Researcher: How does the starting design, an 81-residue minibinder, sit on its target, a DUF3846 domain-containing protein from unclassified Caudoviricetes?

Target: MKGVVVTTNHEVRVEDFSDPLYKTVGSAVGGYIEHVHPMRLARPLCMIVNEEGRLLDLPLNHIGSFFYGTDQHGEPIVGNIVVMKDGYRNGEPDIVGLDDSEVERVKYTISTLMSMMNLQPKGDNT

Starting binder: SKKEEIRELAEKVKNMIEKLKEEFGDDEDVQKKLQAAAERFAEIEEEVEEAEEEDEEQKKKLQRLLLKLLFELVEAAMEAQ

Computed backbone of the complex, before any changes:
């Protein structure tokens, strides 16, 4: 199942997540996952964040905070985020992967936002 | 430090204002929003410089104000396109 990962180092990547998602997506966000329906992502898109991000004092995620609408409600989003989709698995509501066209649209939106906010991949140059 | 993180966020807001002034110089509605944003930013920037490292409540306030301003500018730019 495909998702778009946005890191706190301003990197954007497409990742293919195998089941169980709580482990594979959990690895990408760095812990327990929380399913979020951000005000600035049109349905059926959803966002997965680290459930304990503020407890772990993770860095601000500008893109996640923009999608969430931190300027209008709640607290800033911290840590890595994953953009995926709401759907159905075995007749039950569940998180599902993005198709290729959804991946490209999400990447384009994030790239545009990063350009506007002057967010450049920091890289680890130590 | 948390104060340095807030300074980086303030720098992003400042750069956004300058970028939009250049990119949308002919758009009167954007320029009105930019003028209001620049005035609010000047007050926030002064508070950022004066904020004490141990004042967590003030730092949280400044972060929220800067994010609000940044995201309002992003939305204004997206609407102008």

Modeller: Mostly through its third helix. The binder's Leu67 rests on the target's Leu60 and Pro76, while its Phe71 and Val74 cover the target's Phe66 and Met117. From the first helix, Lys12 and Met16 reach the target's Leu119 and Met116. All structures and effects on binding here are computed, not measured.

Researcher: Do methionine in place of the binder's Lys68 and alanine in place of its Met78 weaken binding?

Modeller: Yes, predicted binding is weaker. Met68 still touches the target's Asp71, but Ala78 hardly reaches its Met116. Lost hydrophobic contact may be the cost.

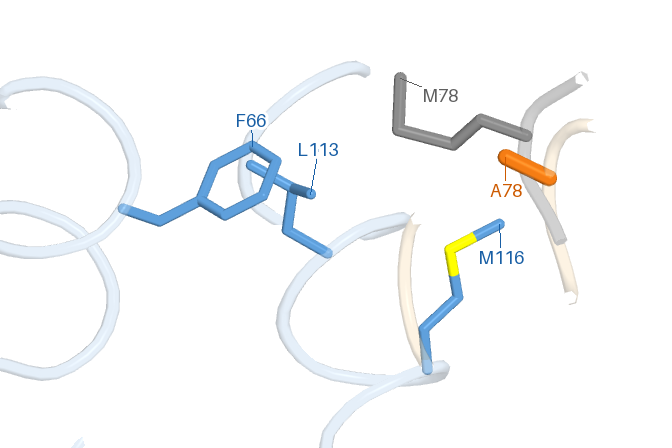
Alanine replacing Met78 near the target's Phe66, Leu113 and Met116, with old side chains gray, new ones orange and target residues blue. Only one of the repeated predictions is pictured each time, with dashes for its possible hydrogen bonds; the text counts only contacts that most of the models share.

Researcher: Do methionine in place of Val74 and phenylalanine in place of Met78 make it stickier?

Modeller: No, much less sticky in the model. The larger side chains add contacts with the target's Met116 and Leu113, but the binder's Leu70 leaves the target's Met117. Extra bulk may disturb the helix's seating.

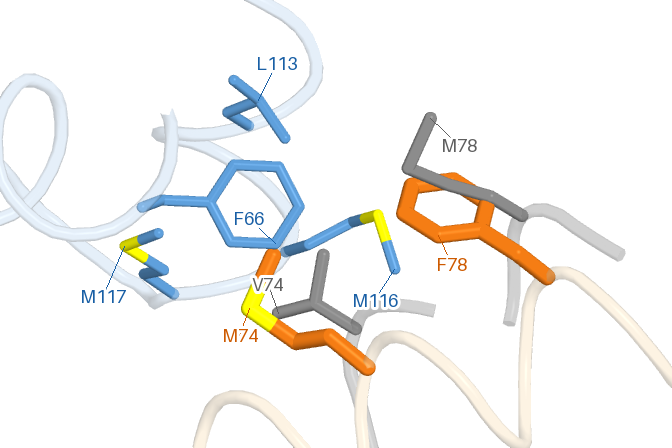
Methionine replacing Val74 and phenylalanine replacing Met78, beside the target's Phe66, Leu113, Met116 and Met117.

Researcher: Is it a worse binder with tryptophan in place of Lys12 and valine in place of Gln81?

Modeller: Yes, far worse by prediction. Lys12 lies against the target's Leu119, and Gln81 only grazes its Met116. The candidate has no reliable placement, so contacts cannot explain the loss.

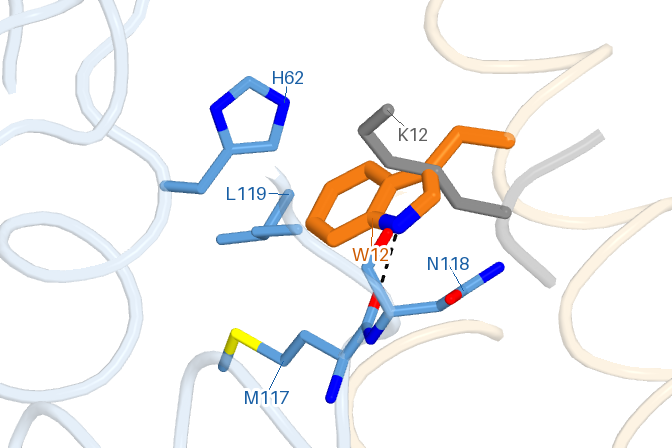
Tryptophan replacing Lys12, with the target's His62, Met117, Asn118 and Leu119.

Researcher: Do alanine in place of Phe71 and histidine in place of Val74 weaken it?

Modeller: Yes, predicted binding falls sharply. Again the pose is uncertain. Both original residues cover the target's Phe66 and Met117, a greasy patch that a tiny side chain and a polar ring probably serve poorly.

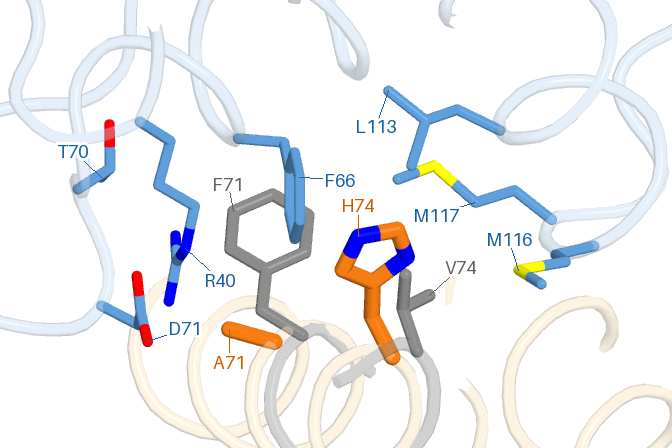
Alanine replacing Phe71 and histidine replacing Val74, overlaid on the earlier pose near the target's Phe66 and Met117.

Researcher: Is it stickier with glutamine in place of Leu67 and isoleucine in place of Leu70?

Modeller: No, it is predicted to be less sticky. Gln67 trades packing on the target's Leu60 and Pro76 for a hydrogen bond to its Thr70, and Ile70 only brushes its Met117. One polar bond apparently cannot repay those losses.

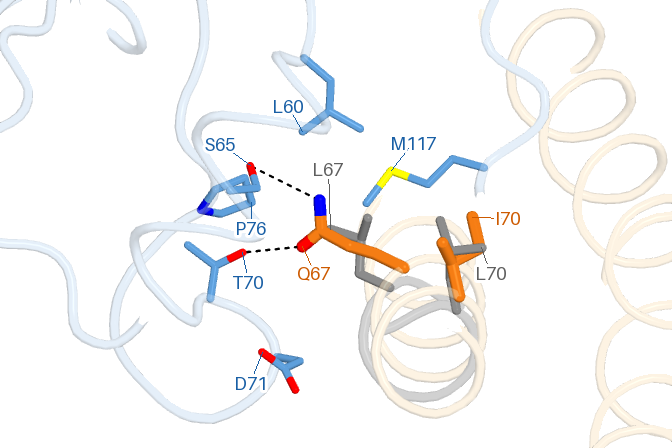
Glutamine replacing Leu67 and isoleucine replacing Leu70, near the target's Leu60, Thr70, Pro76 and Met117.

Researcher: Does it bind worse with arginine in place of Lys19 and leucine in place of Met78?

Modeller: No, it is predicted to bind better, and becomes the incumbent, the best design so far. Where Lys19 only grazes the target, Arg19 hydrogen-bonds to the backbone of Ser115 and Met116. Leu78 keeps the packing on the target's Met116 with a less flexible side chain. Either mutation could be responsible.

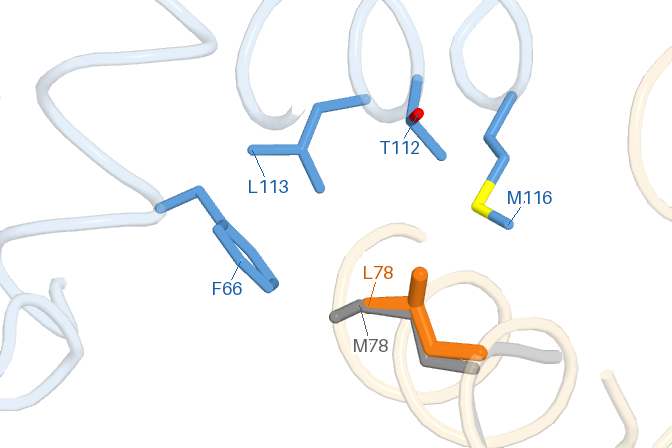
Leucine replacing Met78, beside the target's Phe66, Leu113 and Met116.

Researcher: Do valine in place of Gln63 and tryptophan in place of Leu67 weaken the incumbent?

Modeller: Yes, greatly, the model says. Val63 loses a faint contact, and Trp67 gives up the target's Pro76 for its His62. The binder's Arg19 also loses a backbone bond, so the large ring may shift the fit.

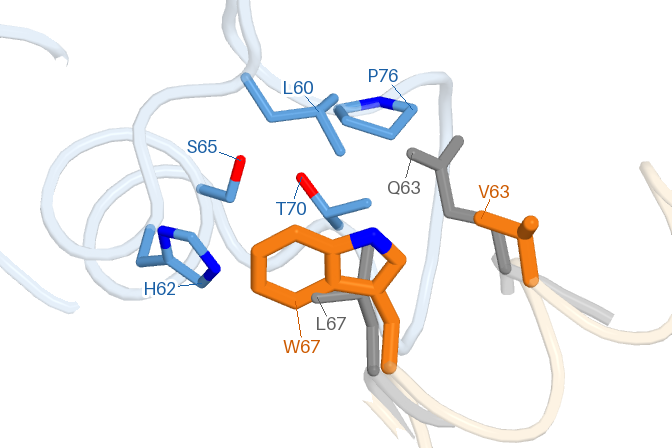
Valine replacing Gln63 and tryptophan replacing Leu67, near the target's Leu60, His62 and Pro76.

Researcher: Do isoleucine in place of Lys12 and lysine in place of Glu23 make it stickier?

Modeller: Yes, stickier by prediction, and both mutations carry forward. Ile12 gives up lysine's hydrogen bond to the target's Asn118 backbone, but packs against His62 and Met117 as well as Leu119. Position 23 makes no lasting contact, so this compact hydrophobic fit is the likelier cause.

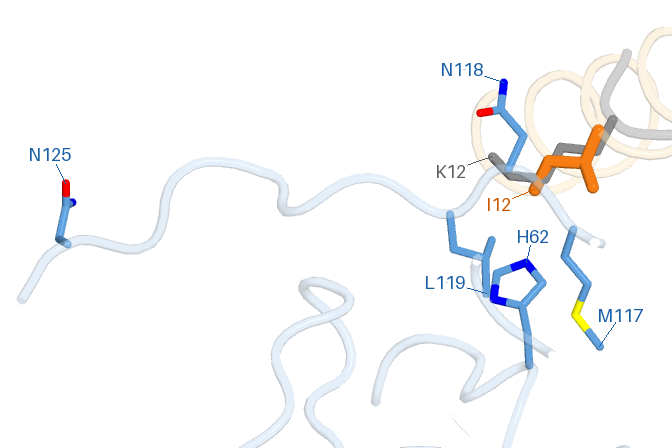
Isoleucine replacing Lys12, among the target's His62, Met117, Asn118 and Leu119.

Researcher: Is it worse than the new incumbent with arginine in place of Glu56 and aspartate in place of Glu75?

Modeller: No, predicted binding is about the same, so the incumbent stays. Position 56 is off the interface. Asp75 keeps the salt bridge to the target's Arg40, though it leaves Phe66 and sits near the like-charged Asp71.

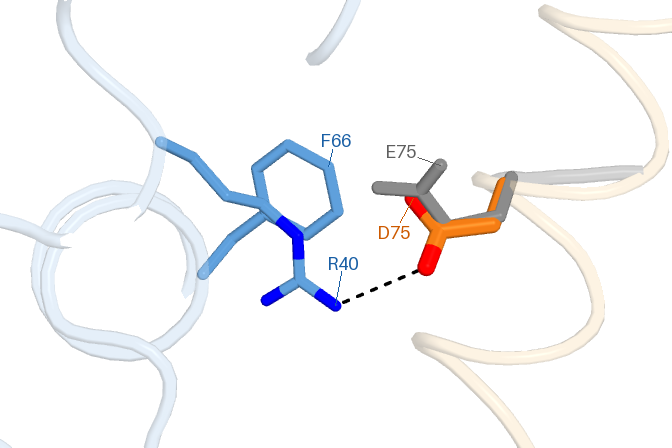
Aspartate replacing Glu75, beside the target's Arg40 and Phe66.

Researcher: Do phenylalanine in place of Leu67 and tyrosine in place of Leu78 weaken it?

Modeller: Yes, it is modelled as far weaker. Both rings keep the old contacts and add others, Phe67 with the target's Ser65 and Thr70, Tyr78 with its Thr112. Touching more of the target evidently need not mean fitting it better.

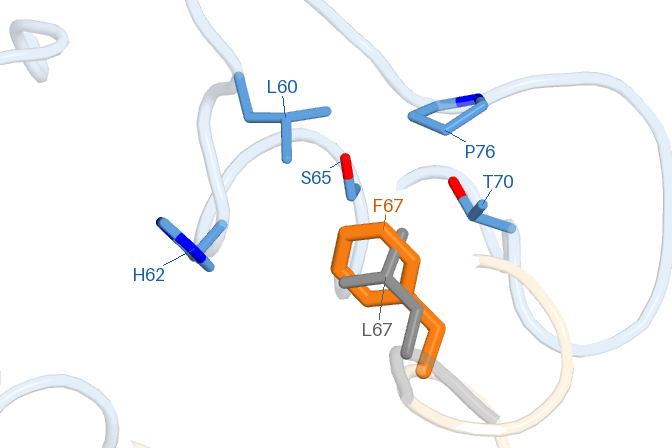
Phenylalanine replacing Leu67, near the target's Leu60, Ser65, Thr70 and Pro76.

Researcher: Is it stickier with isoleucine in place of Phe71 and tryptophan in place of Leu78?

Modeller: No, the prediction is much less sticky. Ile71 falls short of the target's Met117. Trp78 spreads onto its Thr112 and Leu113, while the binder's Ala77 leaves the target's Met116. Lost reach and crowding may both matter.

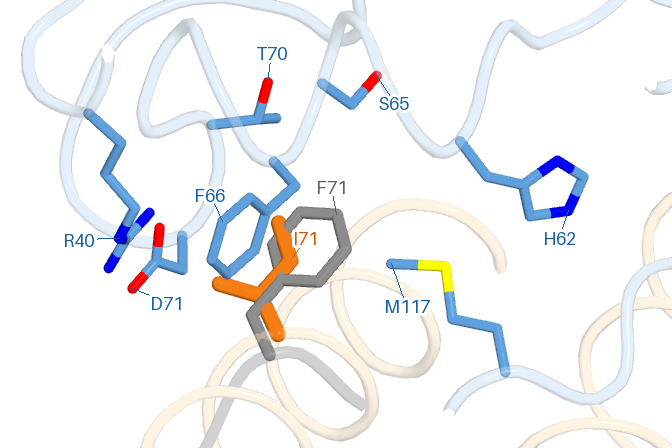
Isoleucine replacing Phe71, beside the target's Ser65, Phe66, Asp71 and Met117.

Researcher: Does it bind worse with serine in place of Lys3 and lysine in place of Arg19?

Modeller: No, about the same in the model, and the incumbent stands. Position 3 has no stable contact, and Lys19 bonds to the target's backbone at Ser115 instead of Met116. Since arginine seems dispensable, Leu78 may account for their earlier joint gain.

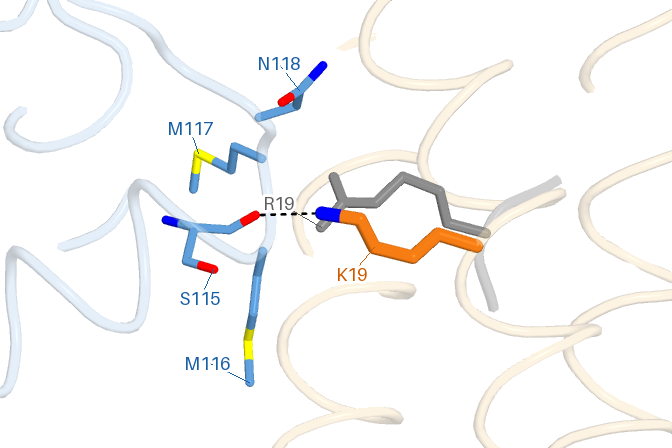
Lysine replacing Arg19, near the target's Ser115 and Met116.

Researcher: Do aspartate in place of Glu8 and aspartate in place of Phe71 weaken it?

Modeller: Yes, computed binding is weaker. The shorter Asp8 loses a salt bridge to the target's Lys122. The new aspartate at 71 pairs with the target's Arg40 and still touches Phe66, but abandons Ser65 and Met117. Charge seems a poor substitute for the ring.

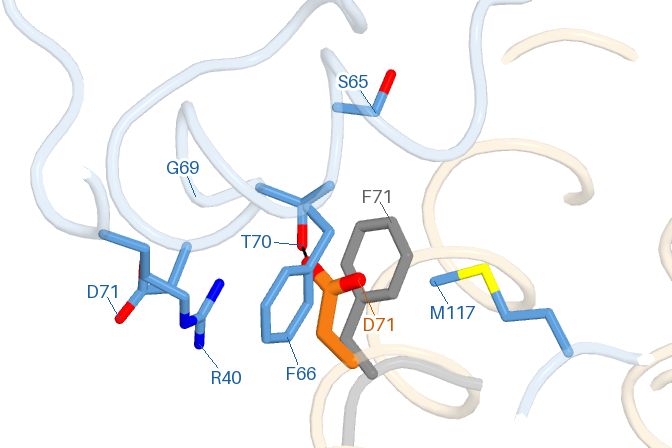
Aspartate replacing Phe71, near the target's Arg40, Phe66 and Met117.

Researcher: Do leucine in place of Gln63 and tryptophan in place of Val74 make it stickier?

Modeller: No, less sticky, as predicted here. Leu63 settles on the target's Leu60 and Pro76, but the binder's Leu67 loses both. Trp74 leaves the target's Met117 for Thr112, Leu113 and Met116. The new contacts seem to come at the expense of established ones.

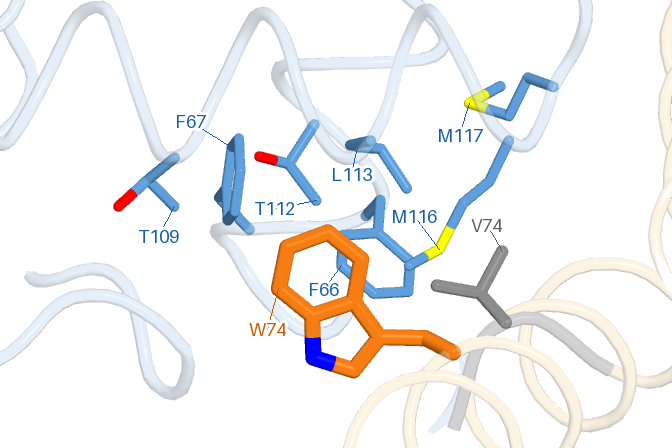
Tryptophan replacing Val74, among the target's Phe66, Thr112, Leu113, Met116 and Met117.

Researcher: Is it worse with methionine in place of Gln63 and asparagine in place of Leu67?

Modeller: Yes, it is expected to bind worse. Met63, like glutamine, only skims the target. The polar Asn67 loses the target's Leu60 and scarcely meets Pro76, probably leaving that hydrophobic spot poorly covered.

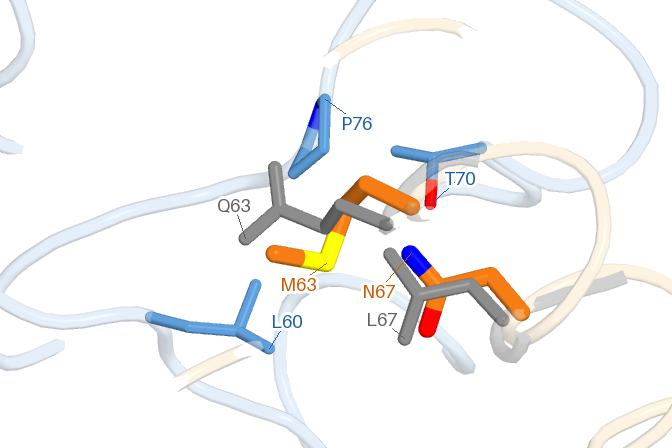
Methionine replacing Gln63 and asparagine replacing Leu67, near the target's Leu60, Thr70 and Pro76.

Researcher: Do glycine in place of Gln58 and alanine in place of Glu79 weaken it?

Modeller: No, predicted binding is essentially unchanged, and neither is kept. Neither position engages the target before or after, though the binder's Ile12 slips off the target's His62.

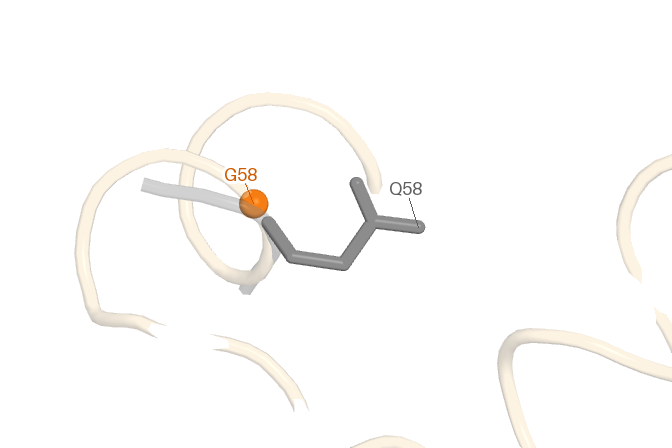
Glycine replacing Gln58, with no target residue close enough to draw.

Researcher: Is it stickier with tryptophan in place of Leu67 and tyrosine in place of Phe71?

Modeller: No, far less sticky in the prediction. Tyr71 hydrogen-bonds to the target's backbone around Ser65 and Thr70 but leaves Met117, as does the binder's Val74. Trp67 forsakes the target's Leu60 and Pro76 for neighbouring residues. The hydrophobic anchors appear displaced.

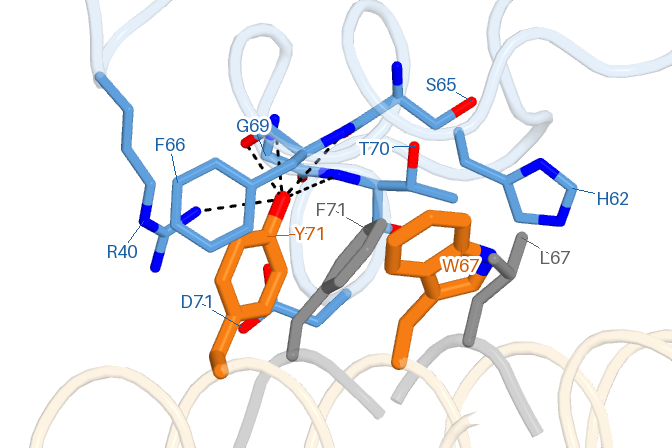
Tryptophan replacing Leu67 and tyrosine replacing Phe71, near the target's His62, Ser65, Phe66 and Thr70.

Researcher: Does it bind worse with arginine in place of Leu67 and glutamine in place of Phe71?

Modeller: Yes, modelled binding is much worse. Both hydrogen-bond to the target's Thr70, but Arg67 loses its Leu60 and Gln71 its Met117. Polar groups probably pay to shed water here without replacing the packing.

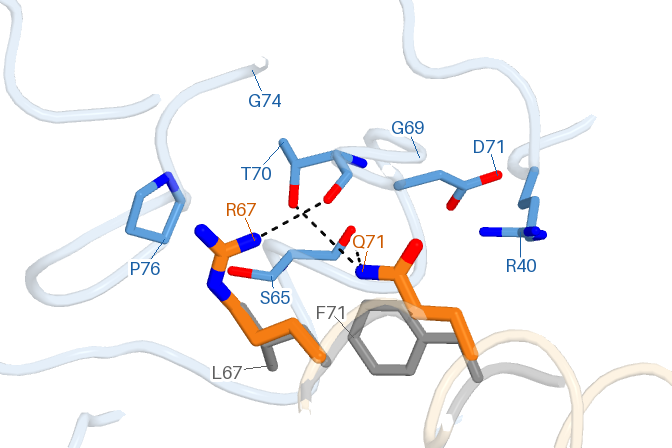
Arginine replacing Leu67 and glutamine replacing Phe71, near the target's Ser65, Thr70 and Pro76.

Researcher: Do isoleucine in place of Leu67 and valine in place of Glu75 weaken it?

Modeller: No, predicted binding holds about level, and the incumbent remains. Ile67 preserves the packing on the target's Leu60 and Pro76 and adds Thr70. Val75 still touches the target's Phe66 but cannot pair with Arg40, suggesting that salt bridge is not essential.

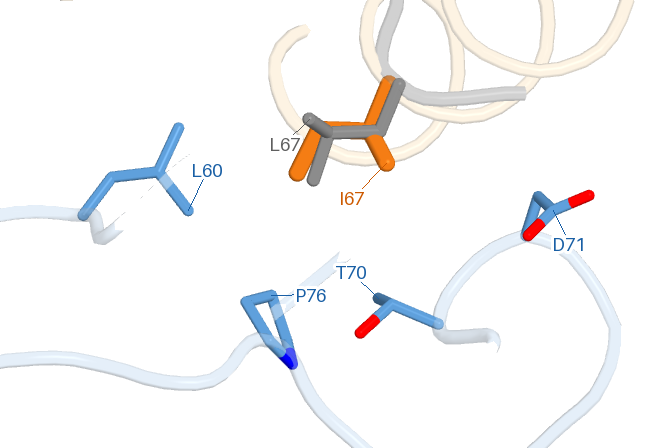
Isoleucine replacing Leu67, beside the target's Leu60, Thr70 and Pro76.

Researcher: Which design comes out best overall?

Modeller: The incumbent with Ile12, Arg19, Lys23 and Leu78. It has a confidently modelled interface and is predicted to bind far better than the start.

Final binder: SKKEEIRELAEIVKNMIERLKEKFGDDEDVQKKLQAAAERFAEIEEEVEEAEEEDEEQKKKLQRLLLKLLFELVEAALEAQ

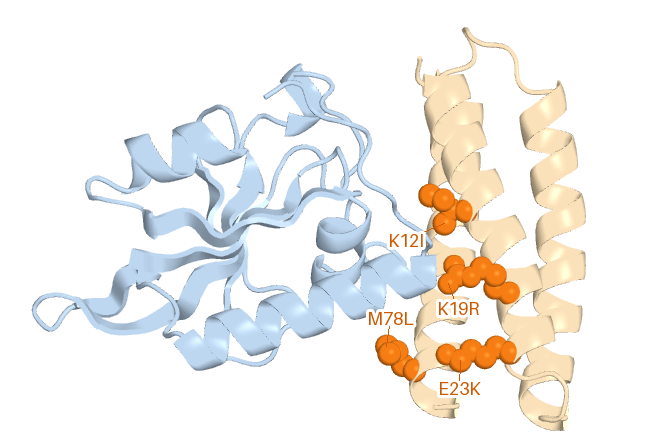
The final complex, target pale blue and binder pale orange, with side chains that differ from the start as orange spheres.

Researcher: What does this target want from a binder?

Modeller: The predictions favor closely fitted hydrophobic side chains, though paired mutations leave individual credit uncertain. On the third helix, that means leucine or isoleucine at 67 for the target's Leu60 and Pro76, Phe71 and the small Val74 over its Phe66 and Met117, and Leu78 against its Met116. On the first helix, they favor Ile12 against the target's His62, Met117 and Leu119, while binder positions 19 and 75 tolerate some variation. They argue against polar residues at 67 or 71, shrinking 71, enlarging 74, alanine at 78, and aromatic rings at 12, 67 or 78, even where these add contacts.